Scientist: The target is the response regulator SaeR from Thiotrichaceae, possibly just one domain of it. Its sequence is: MERQYRLLIIDDEDAILDPYQAFFRKRKFHVDTAHNGKEGLEKLHQDEFDVAIVDIAMPVMDGISMIRAAREAGIDTDFILLTGHGGEKEAVEALNLHVEAWFYKHEIELPELLEKVQEFAEGMPLDEVRRVLSVIPEGEPV

The starting design is a 63-residue minibinder: PPKFPLKGGDAAAFLAALELIVRYSKSPEEAEERMEELFDYFGITYRSRRRVIKVYREIMAAQ

Modelled complex:
Amino acid sequence: MERQYRLLIIDDEDAILDPYQAFFRKRKFHVDTAHNGKEGLEKLHQDEFDVAIVDIAMPVMDGISMIRAAREAGIDTDFILLTGHGGEKEAVEALNLHVEAWFYKHEIELPELLEKVQEFAEGMPLDEVRRVLSVIPEGEPV
Amino acid sequence: PPKFPLKGGDAAAFLAALELIVRYSKSPEEAEERMEELFDYFGITYRSRRRVIKVYREIMAAQ
């Protein structure tokens, strides 16, 4: 049985949230949404997500502040940032927070975003990785 | 650096290198350092590398 990818979309604009969640749900993702960084952070604490798509400029708590708090809490979700105009300073800060990708919100096409989300959500073949990690260490070569 | 998952050879090369690290490192600490270098080389995402390290530590703790 193929694993269902889990996606969180965090943006204060329903004009973004509504078509984005419909697009990904049609492609069999489990999709949840949040309208600000505080709500997004609460959902990240309550559920496990493979990928989160995060707007930078949001009321209550902005995207960078949310990601920083998530990383401090040990949340390892892979983040994709969306930004309006500007945001280059925030993109540099995002690198220190281990954000995987950064796009201009109004320039990226949904099929391109899907490709990135699928790439990151696919993740590791953990059964094969576990088998490899269970290999018995051999003696140190002399 | 290539990103995971990739078709074909890159995934196989990653897994082969990971096996060698586990088999021949002198300590779990050295193994983790080598794993981080491997992750950088293959462009492994933050989530993926943390999950690999977590599994490795669970295995080591059980021994």
């Amino acid at each position: 049985m193929e694993r269902q990818y889990r996606l969180l979309i965090i943006d204060d604009e329903d004009a973004i949230l509504d078509p984005y969640q419909a697009f990904f749900r049609k492609r069999k993702f489990h999709v949840d949404t949040a309208h600000n960084g505080k709500e997004g952070l609460e959902k990240l604490h309550q559920d496990e997500f493979d990928v989160a798509i995060v707007d930078i400029a949001m009321p209550v708590m902005d995207g960078i502040s949310m990601i920083r708090a998530a990383r401090e809490a040990g949340i390892d979700t892979d983040f994709i940032l969306l930004t309006g105009h500007g945001g280059e300073k925030e993109a540099v800060e995002a690198l220190n927070l281990h954000v995987e990708a950064w796009f201009y919100k109004h320039e990226i096409e949904l099929p391109e975003l899907l490709e990135k989300v699928q790439e990151f959500a696919e993740g590791m073949p953990l059964d094969e990785v576990r088998r490899v990690l269970s290999v018995i260490p051999e003696g140190e070569p002399v | 650096p290539p990103k995971f998952p990739l078709k074909g050879g890159d995934a196989a090369a990653f897994l082969a290198a990971l096996e060698l690290i586990v088999r021949y490192s002198k300590s779990p600490e050295e193994a983790e350092e080598r794993m981080e270098e491997l992750f950088d080389y293959f462009g492994i995402t933050y989530r993926s590398r943390r999950r690999v390290i977590k599994v490795y530590r669970e295995i080591m703790a059980a021994q």

What site does it cover?

Colleague: The site has a hydrophobic stretch, including target M124, V129, V132 and L133, and an acidic patch around target D50, D76 and D78. The binder's first helix lies along the hydrophobic stretch, and its third helix reaches both regions. All structures and binding outcomes here are computed rather than measured. Each trial alters the best design so far, which we call the template.

Scientist: What happens with P5W and E19Y?

Colleague: Computed binding goes down, so the template stays. Binder loop residue P5 rests on target E119 and E122, whereas tryptophan lies on target M124 and P125 and hydrogen-bonds to the G123 backbone. In the first helix, Y19 keeps target V135 but loses V132. Either change could be responsible.

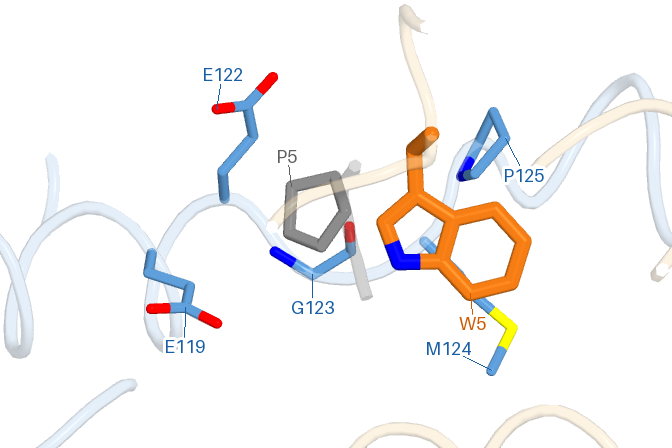
P5W near target E119, E122, G123, M124 and P125, with the old side chain gray, the new one orange and target residues blue. Here and below, any dashes link polar atoms that lie close in one sampled model; the discussion ignores those that don't recur across predictions.

Scientist: And I44V with V55D?

Colleague: This pair is predicted to boost binding and enters the template. In the third helix, position 55 trades packing against target R130 and L133 for a salt bridge to R130. The shorter loop residue V44 only grazes target M124, and binder K7 gains a salt bridge to target E122. The new charge pairs may outweigh what is lost.

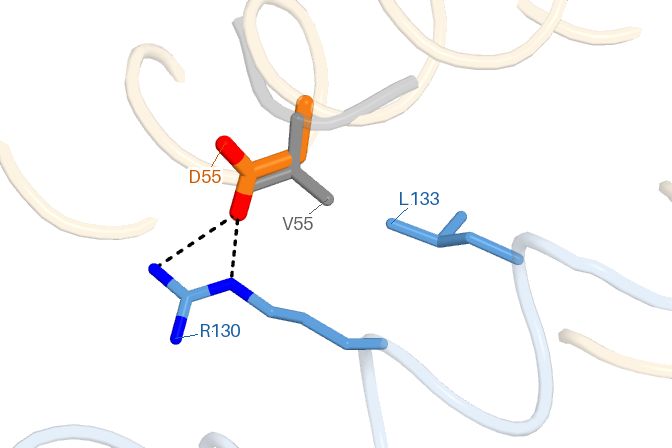
V55D beside target R130 and L133.

Scientist: What do K7G and E19A do?

Colleague: They are predicted to diminish binding and are dropped. Glycine removes the loop's salt bridge to target E122. Alanine scarcely reaches target V132, where glutamate lay against both V132 and V135. Both side chains probably contributed something.

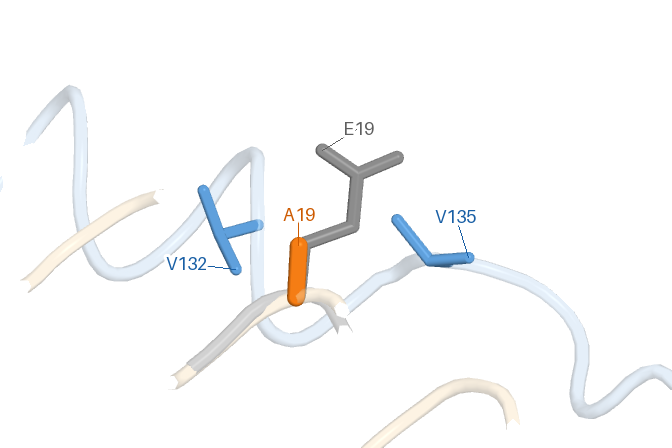
E19A with target V132 and V135.

Scientist: How about R51Y and Y56D, both in the third helix?

Colleague: Computed binding goes down sharply, and neither is kept. In the template, binder R51 pairs with target D76, and binder Y56 rests on target L133. The variant has no reliable placement, so contacts cannot explain the result, though losing a charge pair and putting an acid beside leucine both look costly.

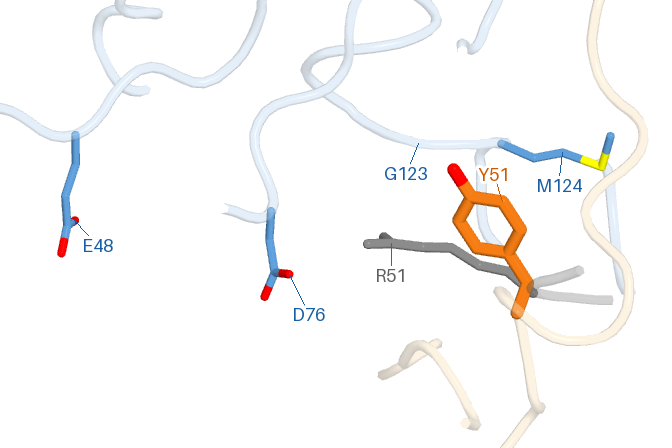
R51Y with target E48, D76, G123 and M124.

Scientist: What comes of V22T with Y24L?

Colleague: The modelled interface deteriorates badly, leaving the template as it is. In the first helix, the more polar T22 keeps target L133 but loses V135, and L24 lacks tyrosine's contact with target E138. Between them, binder R23 loses its salt bridge to that glutamate, suggesting that this whole end of the helix loosens.

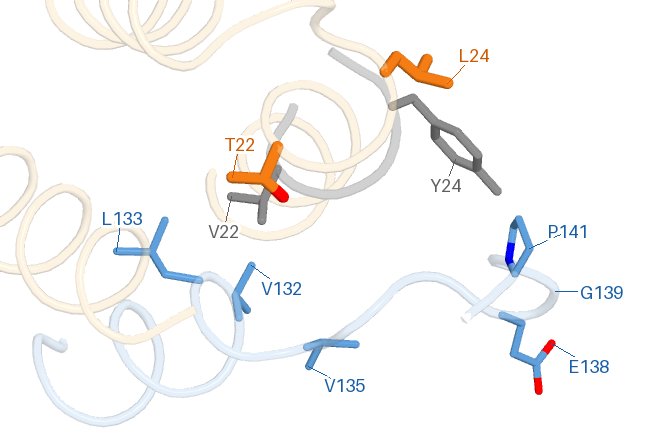
V22T and Y24L near target V132, L133, V135 and E138.

Scientist: What about A11F and D55I?

Colleague: The design is predicted to bind more tightly and becomes the template. Binder A11 had no stable contact, but phenylalanine reaches from the first helix to target P125, E128 and V129. Binder I55 gives up the salt bridge and lies against target L126, R130 and L133. Binder R47 also gains polar contacts, including a salt bridge to target D78. Burying more nonpolar surface plausibly helps, though neither change can take sole credit.

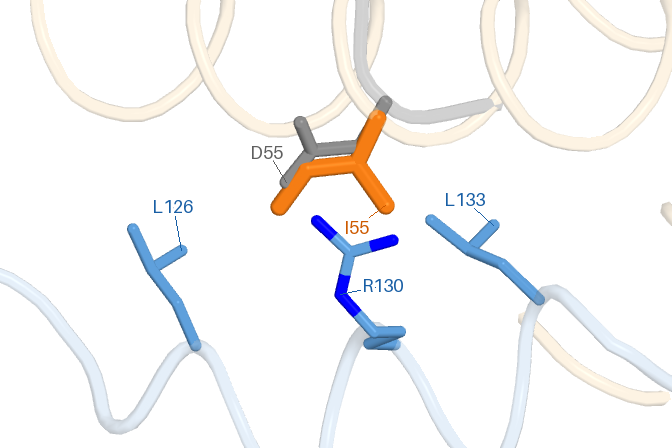
D55I among target L126, R130 and L133.

Scientist: How do K3N and I55P fare?

Colleague: Computed binding goes down, so both are discarded. Binder position 3 has no lasting target contact either way. Proline at 55 loses target L126 and only brushes R130 and L133. Lacking a backbone amide hydrogen, it may also distort the third helix.

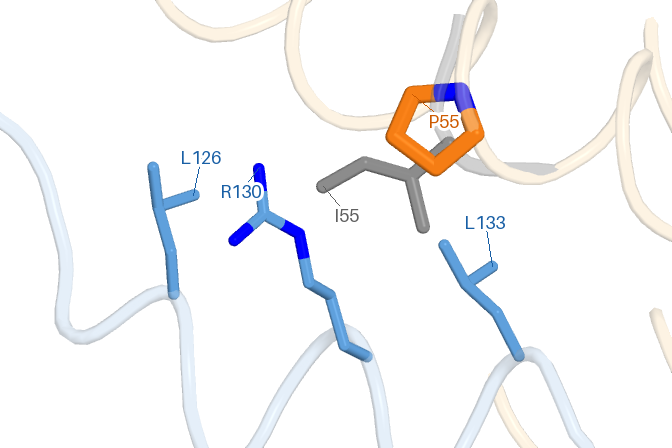
I55P with target L126, R130 and L133.

Scientist: And the trial with F4Y and F14L?

Colleague: That variant is predicted to bind more weakly and is set aside. Loop residue Y4 keeps target G123 and adds E119, while L14 in the first helix still meets target M124. However, binder L18 loses target V132 and L133, so the larger phenylalanine at 14 may help position the helix.

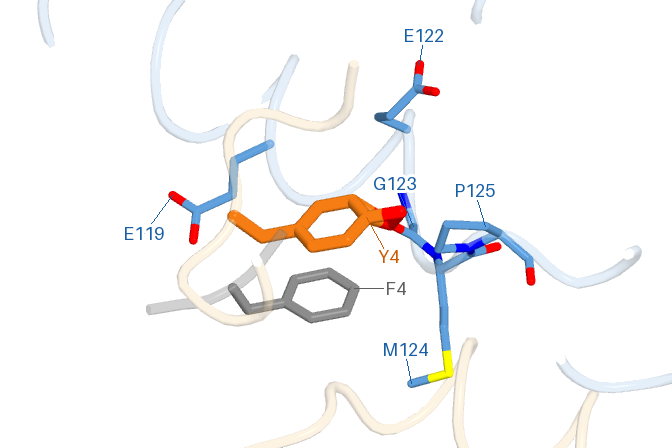
F4Y near target E119, E122, G123, M124 and P125.

Scientist: What follows from E19F and Y46K?

Colleague: They are predicted to diminish binding greatly, and the template stands. Binder E19 touched target V135. In the third helix, Y46 lay against target R71, D76 and H98, with a backbone hydrogen bond to E100. No dependable pose emerges for the variant, so I can only suggest that lysine, positive and without a ring, is poorly suited beside target R71.

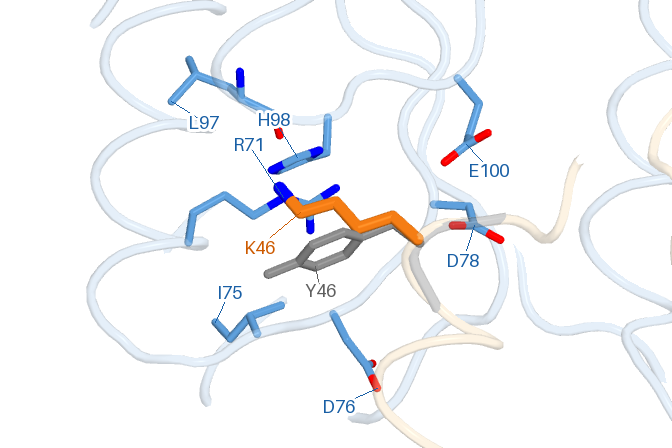
Y46K overlaid on the template's pose, near target R71, D76, H98 and E100.

Scientist: What about K7L with Y46F?

Colleague: The modelled interface deteriorates, and neither carries forward. Binder F46 preserves tyrosine's contacts, while L7 exchanges the salt bridge to target E122 for packing on P125. Binder F4 and P5 lose contacts too. That points toward the loop, although the missing tyrosine hydroxyl could also matter.

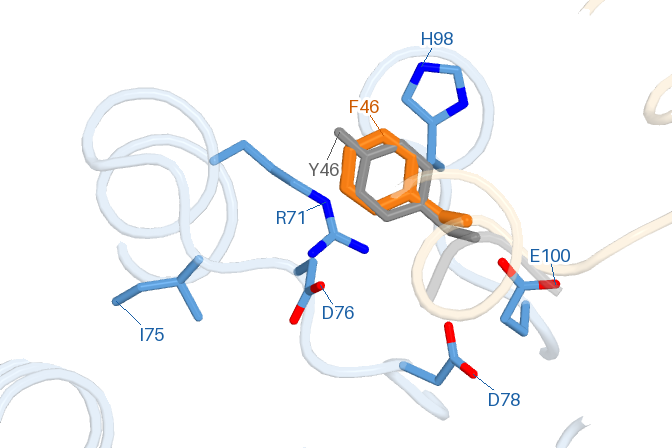
Y46F beside target R71, D76, H98 and E100.

Scientist: And F14L paired with T45A?

Colleague: Computed binding goes down, so the template is unchanged. In the loop before the third helix, alanine keeps target E100 and F120 but cannot make threonine's hydrogen bond to D78. Binder L14 still touches target M124, yet binder L18 again loses target V132 and L133, strengthening the suspicion that F14 supports its neighbor.

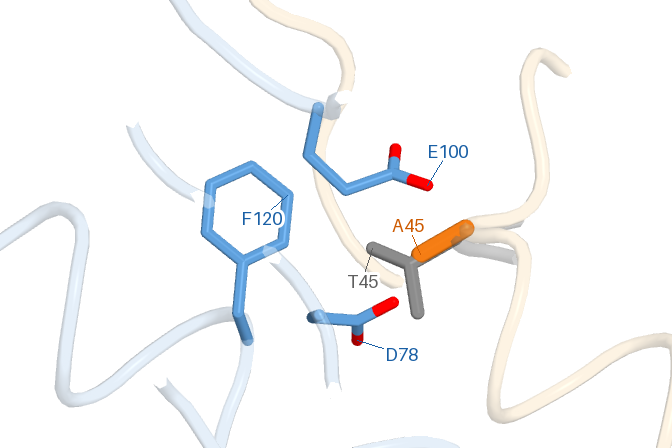
T45A with target D78, E100 and F120.

Scientist: What do F14Y, R23H and R47F do together?

Colleague: The design is predicted to bind far more weakly and is not kept. In the template, F14 meets target M124, R23 pairs with target E138, and R47 forms salt bridges to target D50 and D78 plus hydrogen bonds to the target backbone. The variant cannot be placed with confidence, so the cause is uncertain, but a phenyl ring offers neither arginine's charge nor its hydrogen-bond donors.

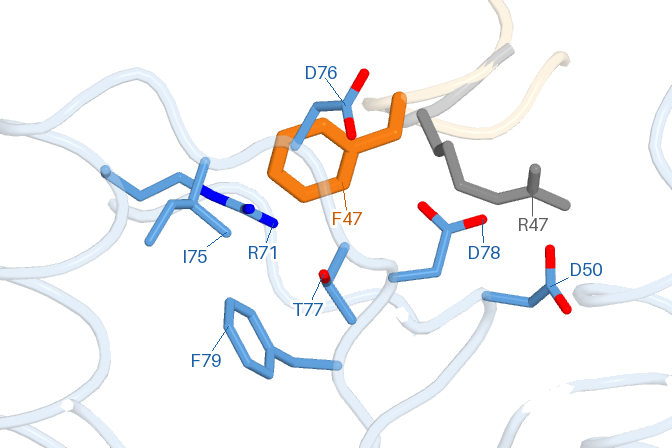
R47F overlaid on the template's pose, near target D50, D76, T77 and D78.

Scientist: How does Y24I with Y46L turn out?

Colleague: Computed binding goes down steeply, and both are dropped. Binder I24 loses the contact with target E138, as leucine did earlier. Binder L46 still touches target R71, D76 and H98, but its backbone hydrogen bond to E100 disappears. Phenylalanine kept that bond, so a ring may seat this backbone better.

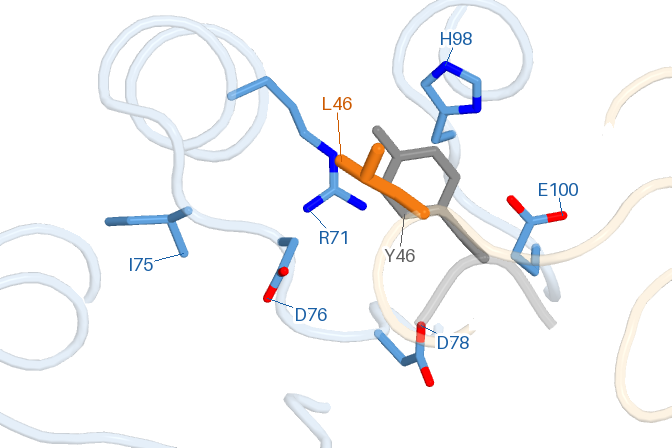
Y46L near target R71, D76, H98 and E100.

Scientist: What about R47V, V52K and Y56W?

Colleague: These third-helix changes are predicted to diminish binding severely, so the template holds. Valine cannot reproduce arginine's polar network, lysine puts a charge where V52 met target V129, and tryptophan adds bulk where Y56 met target L133. Without a trustworthy pose, these remain possible causes only.

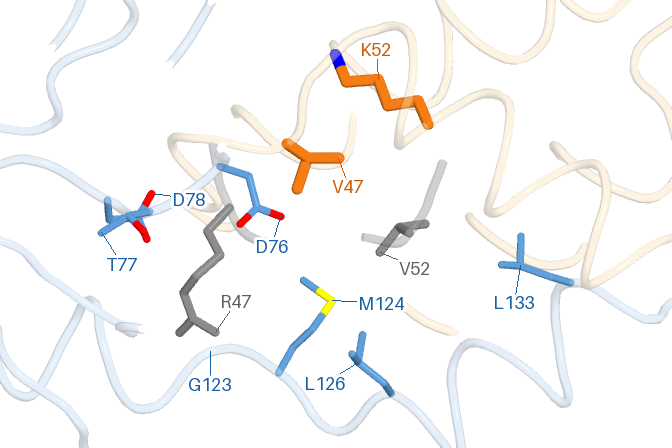
R47V and V52K overlaid on the template's pose, near target D76, D78, M124, L126 and L133.

Scientist: And F14Y with L15P?

Colleague: The modelled interface deteriorates markedly, and the pair is rejected. Binder Y14 still contacts target M124. Binder L15 spanned target E128, V129 and V132, but proline retains only E128. Lost hydrophobic packing and a disturbed first helix are likely reasons, though the tyrosine may contribute.

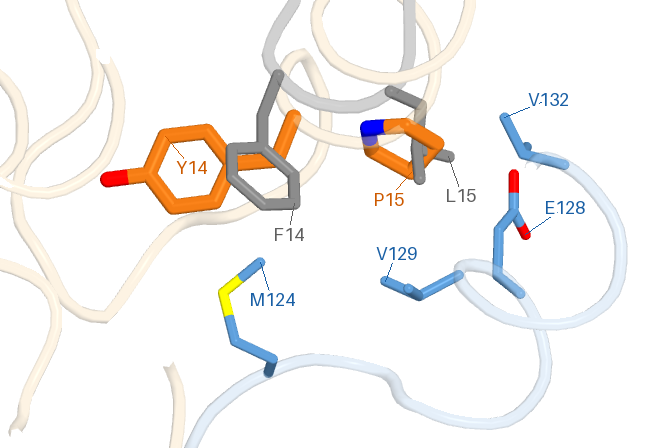
L15P and F14Y with target M124, E128, V129 and V132.

Scientist: What is the effect of F14H and Y56L?

Colleague: Computed binding goes down a long way, so neither stays. Histidine barely reaches target M124, and leucine barely reaches target L133, both of which the original rings packed against. These nonpolar target residues seem to favor large hydrophobic partners.

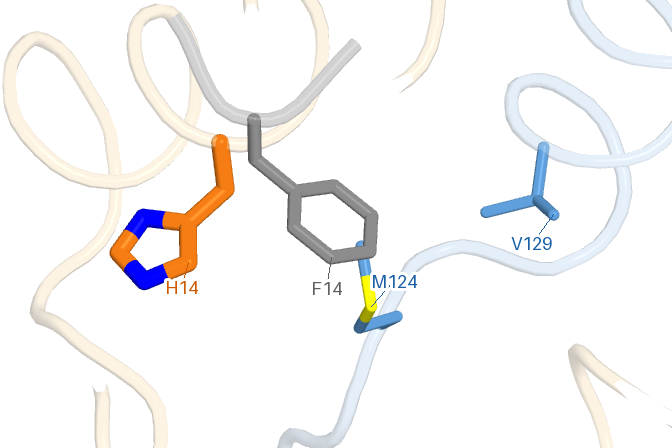
F14H beside target M124 and V129.

Scientist: How about T45E and R51W?

Colleague: The variant is predicted to bind more weakly, and the template remains. Binder E45 replaces a hydrogen bond to target D78 with a nearby negative charge, which probably repels it. Binder W51 keeps target L126 but loses the salt bridge to D76. Both changes appear to match the acidic patch less well.

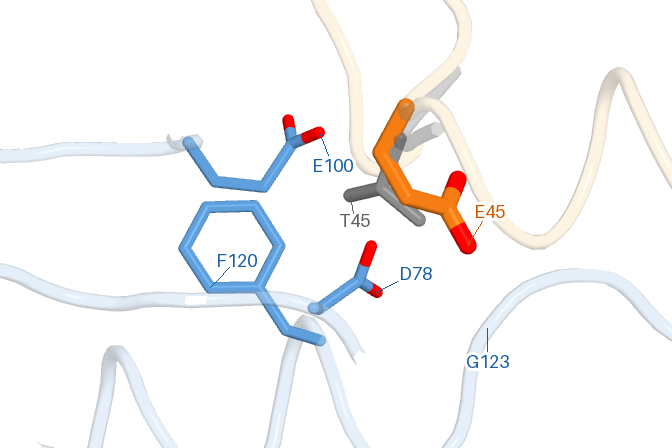
T45E with target D78, E100, F120 and G123.

Scientist: What happens with G9E, E19M and V22A?

Colleague: The modelled interface improves, and all three first-helix changes join the template. Where E19 touched target V135, methionine lies against target V132 and I136. Position 22 goes from packing on target L133 and V135 to skimming L133 and I136, and position 9 has no steady contact before or after. Methionine's flexible, nonpolar chain plausibly suits this surface, but the trial does not isolate it.

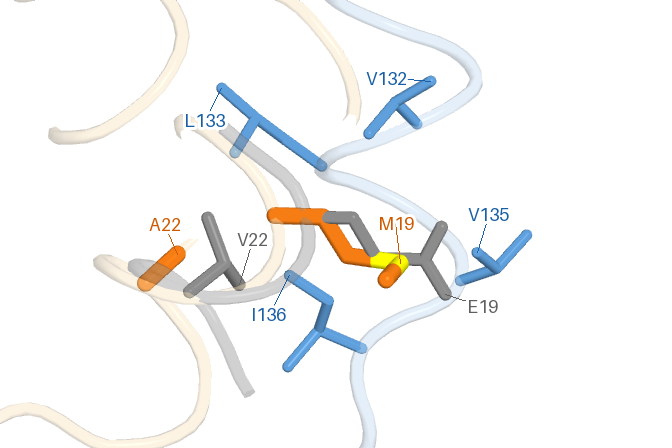
V22A and E19M near target V132, L133, V135 and I136.

Scientist: And P5Y, T45K and R47K?

Colleague: Together they are predicted to diminish binding greatly, and none is adopted. Binder Y5 only grazes target E119 and G123, losing proline's packing, and K45 loses the hydrogen bond to target D78. Binder K47 keeps a salt bridge to target D50, but loses the one to D78 and the hydrogen bonds to the backbones of D50, F120 and A121. Positive charge alone seems insufficient here.

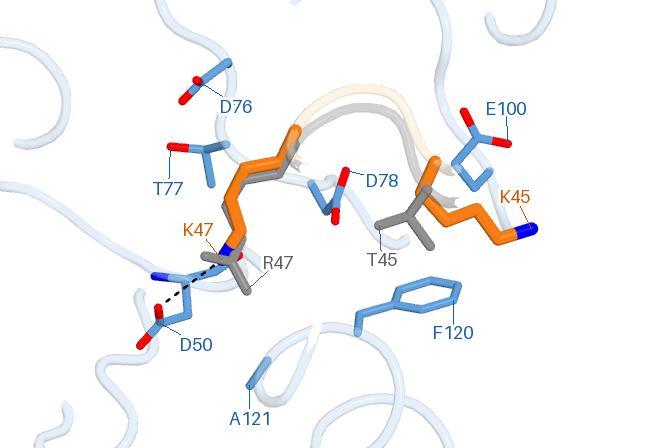
R47K and T45K among target D50, D76, D78, E100, F120 and A121.

Scientist: Which design is best overall?

Colleague: The template carrying G9E, A11F, E19M, V22A, I44V and V55I. It is predicted to bind far more tightly than the start, with a confidently modelled interface. Its sequence is: PPKFPLKGEDFAAFLAALMLIARYSKSPEEAEERMEELFDYFGVTYRSRRRVIKIYREIMAAQ

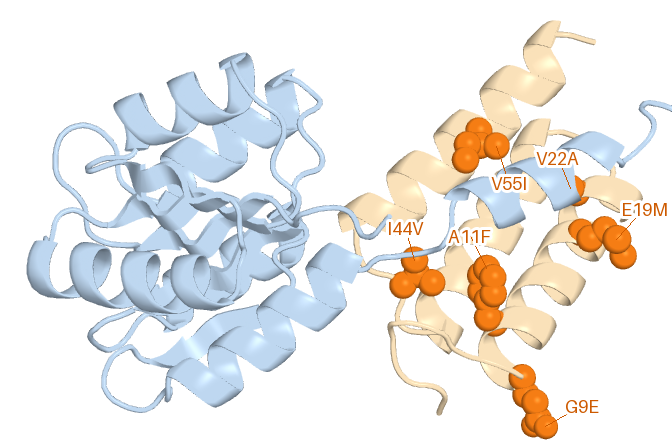
The whole final complex, with the target pale blue, the binder pale orange and side chains that differ from the start as orange spheres.

Scientist: So what does this target want from a binder?

Colleague: The predictions favor broad nonpolar coverage from target M124 to I136. On the binder, that means aromatic rings at 11 and 14, leucines at 15 and 18, methionine at 19, and branched hydrophobic residues at 52, 55 and 59.

At the acidic patch, they favor specific polar geometry: binder T45 hydrogen-bonding to target D78, a ring at binder 46 against target R71 and H98, and arginine at binder 47 bridging target D50 and D78. Binder K7 and R51 add salt bridges to target E122 and D76, respectively.

Because changes came in groups, each preference is an inference. Still, the predictions argue against proline within the contacting helices, an acid facing target D78, smaller or more polar residues at binder 14, and replacing binder R47, Y24 or Y56. They favor extending the hydrophobic contact while keeping the polar network intact.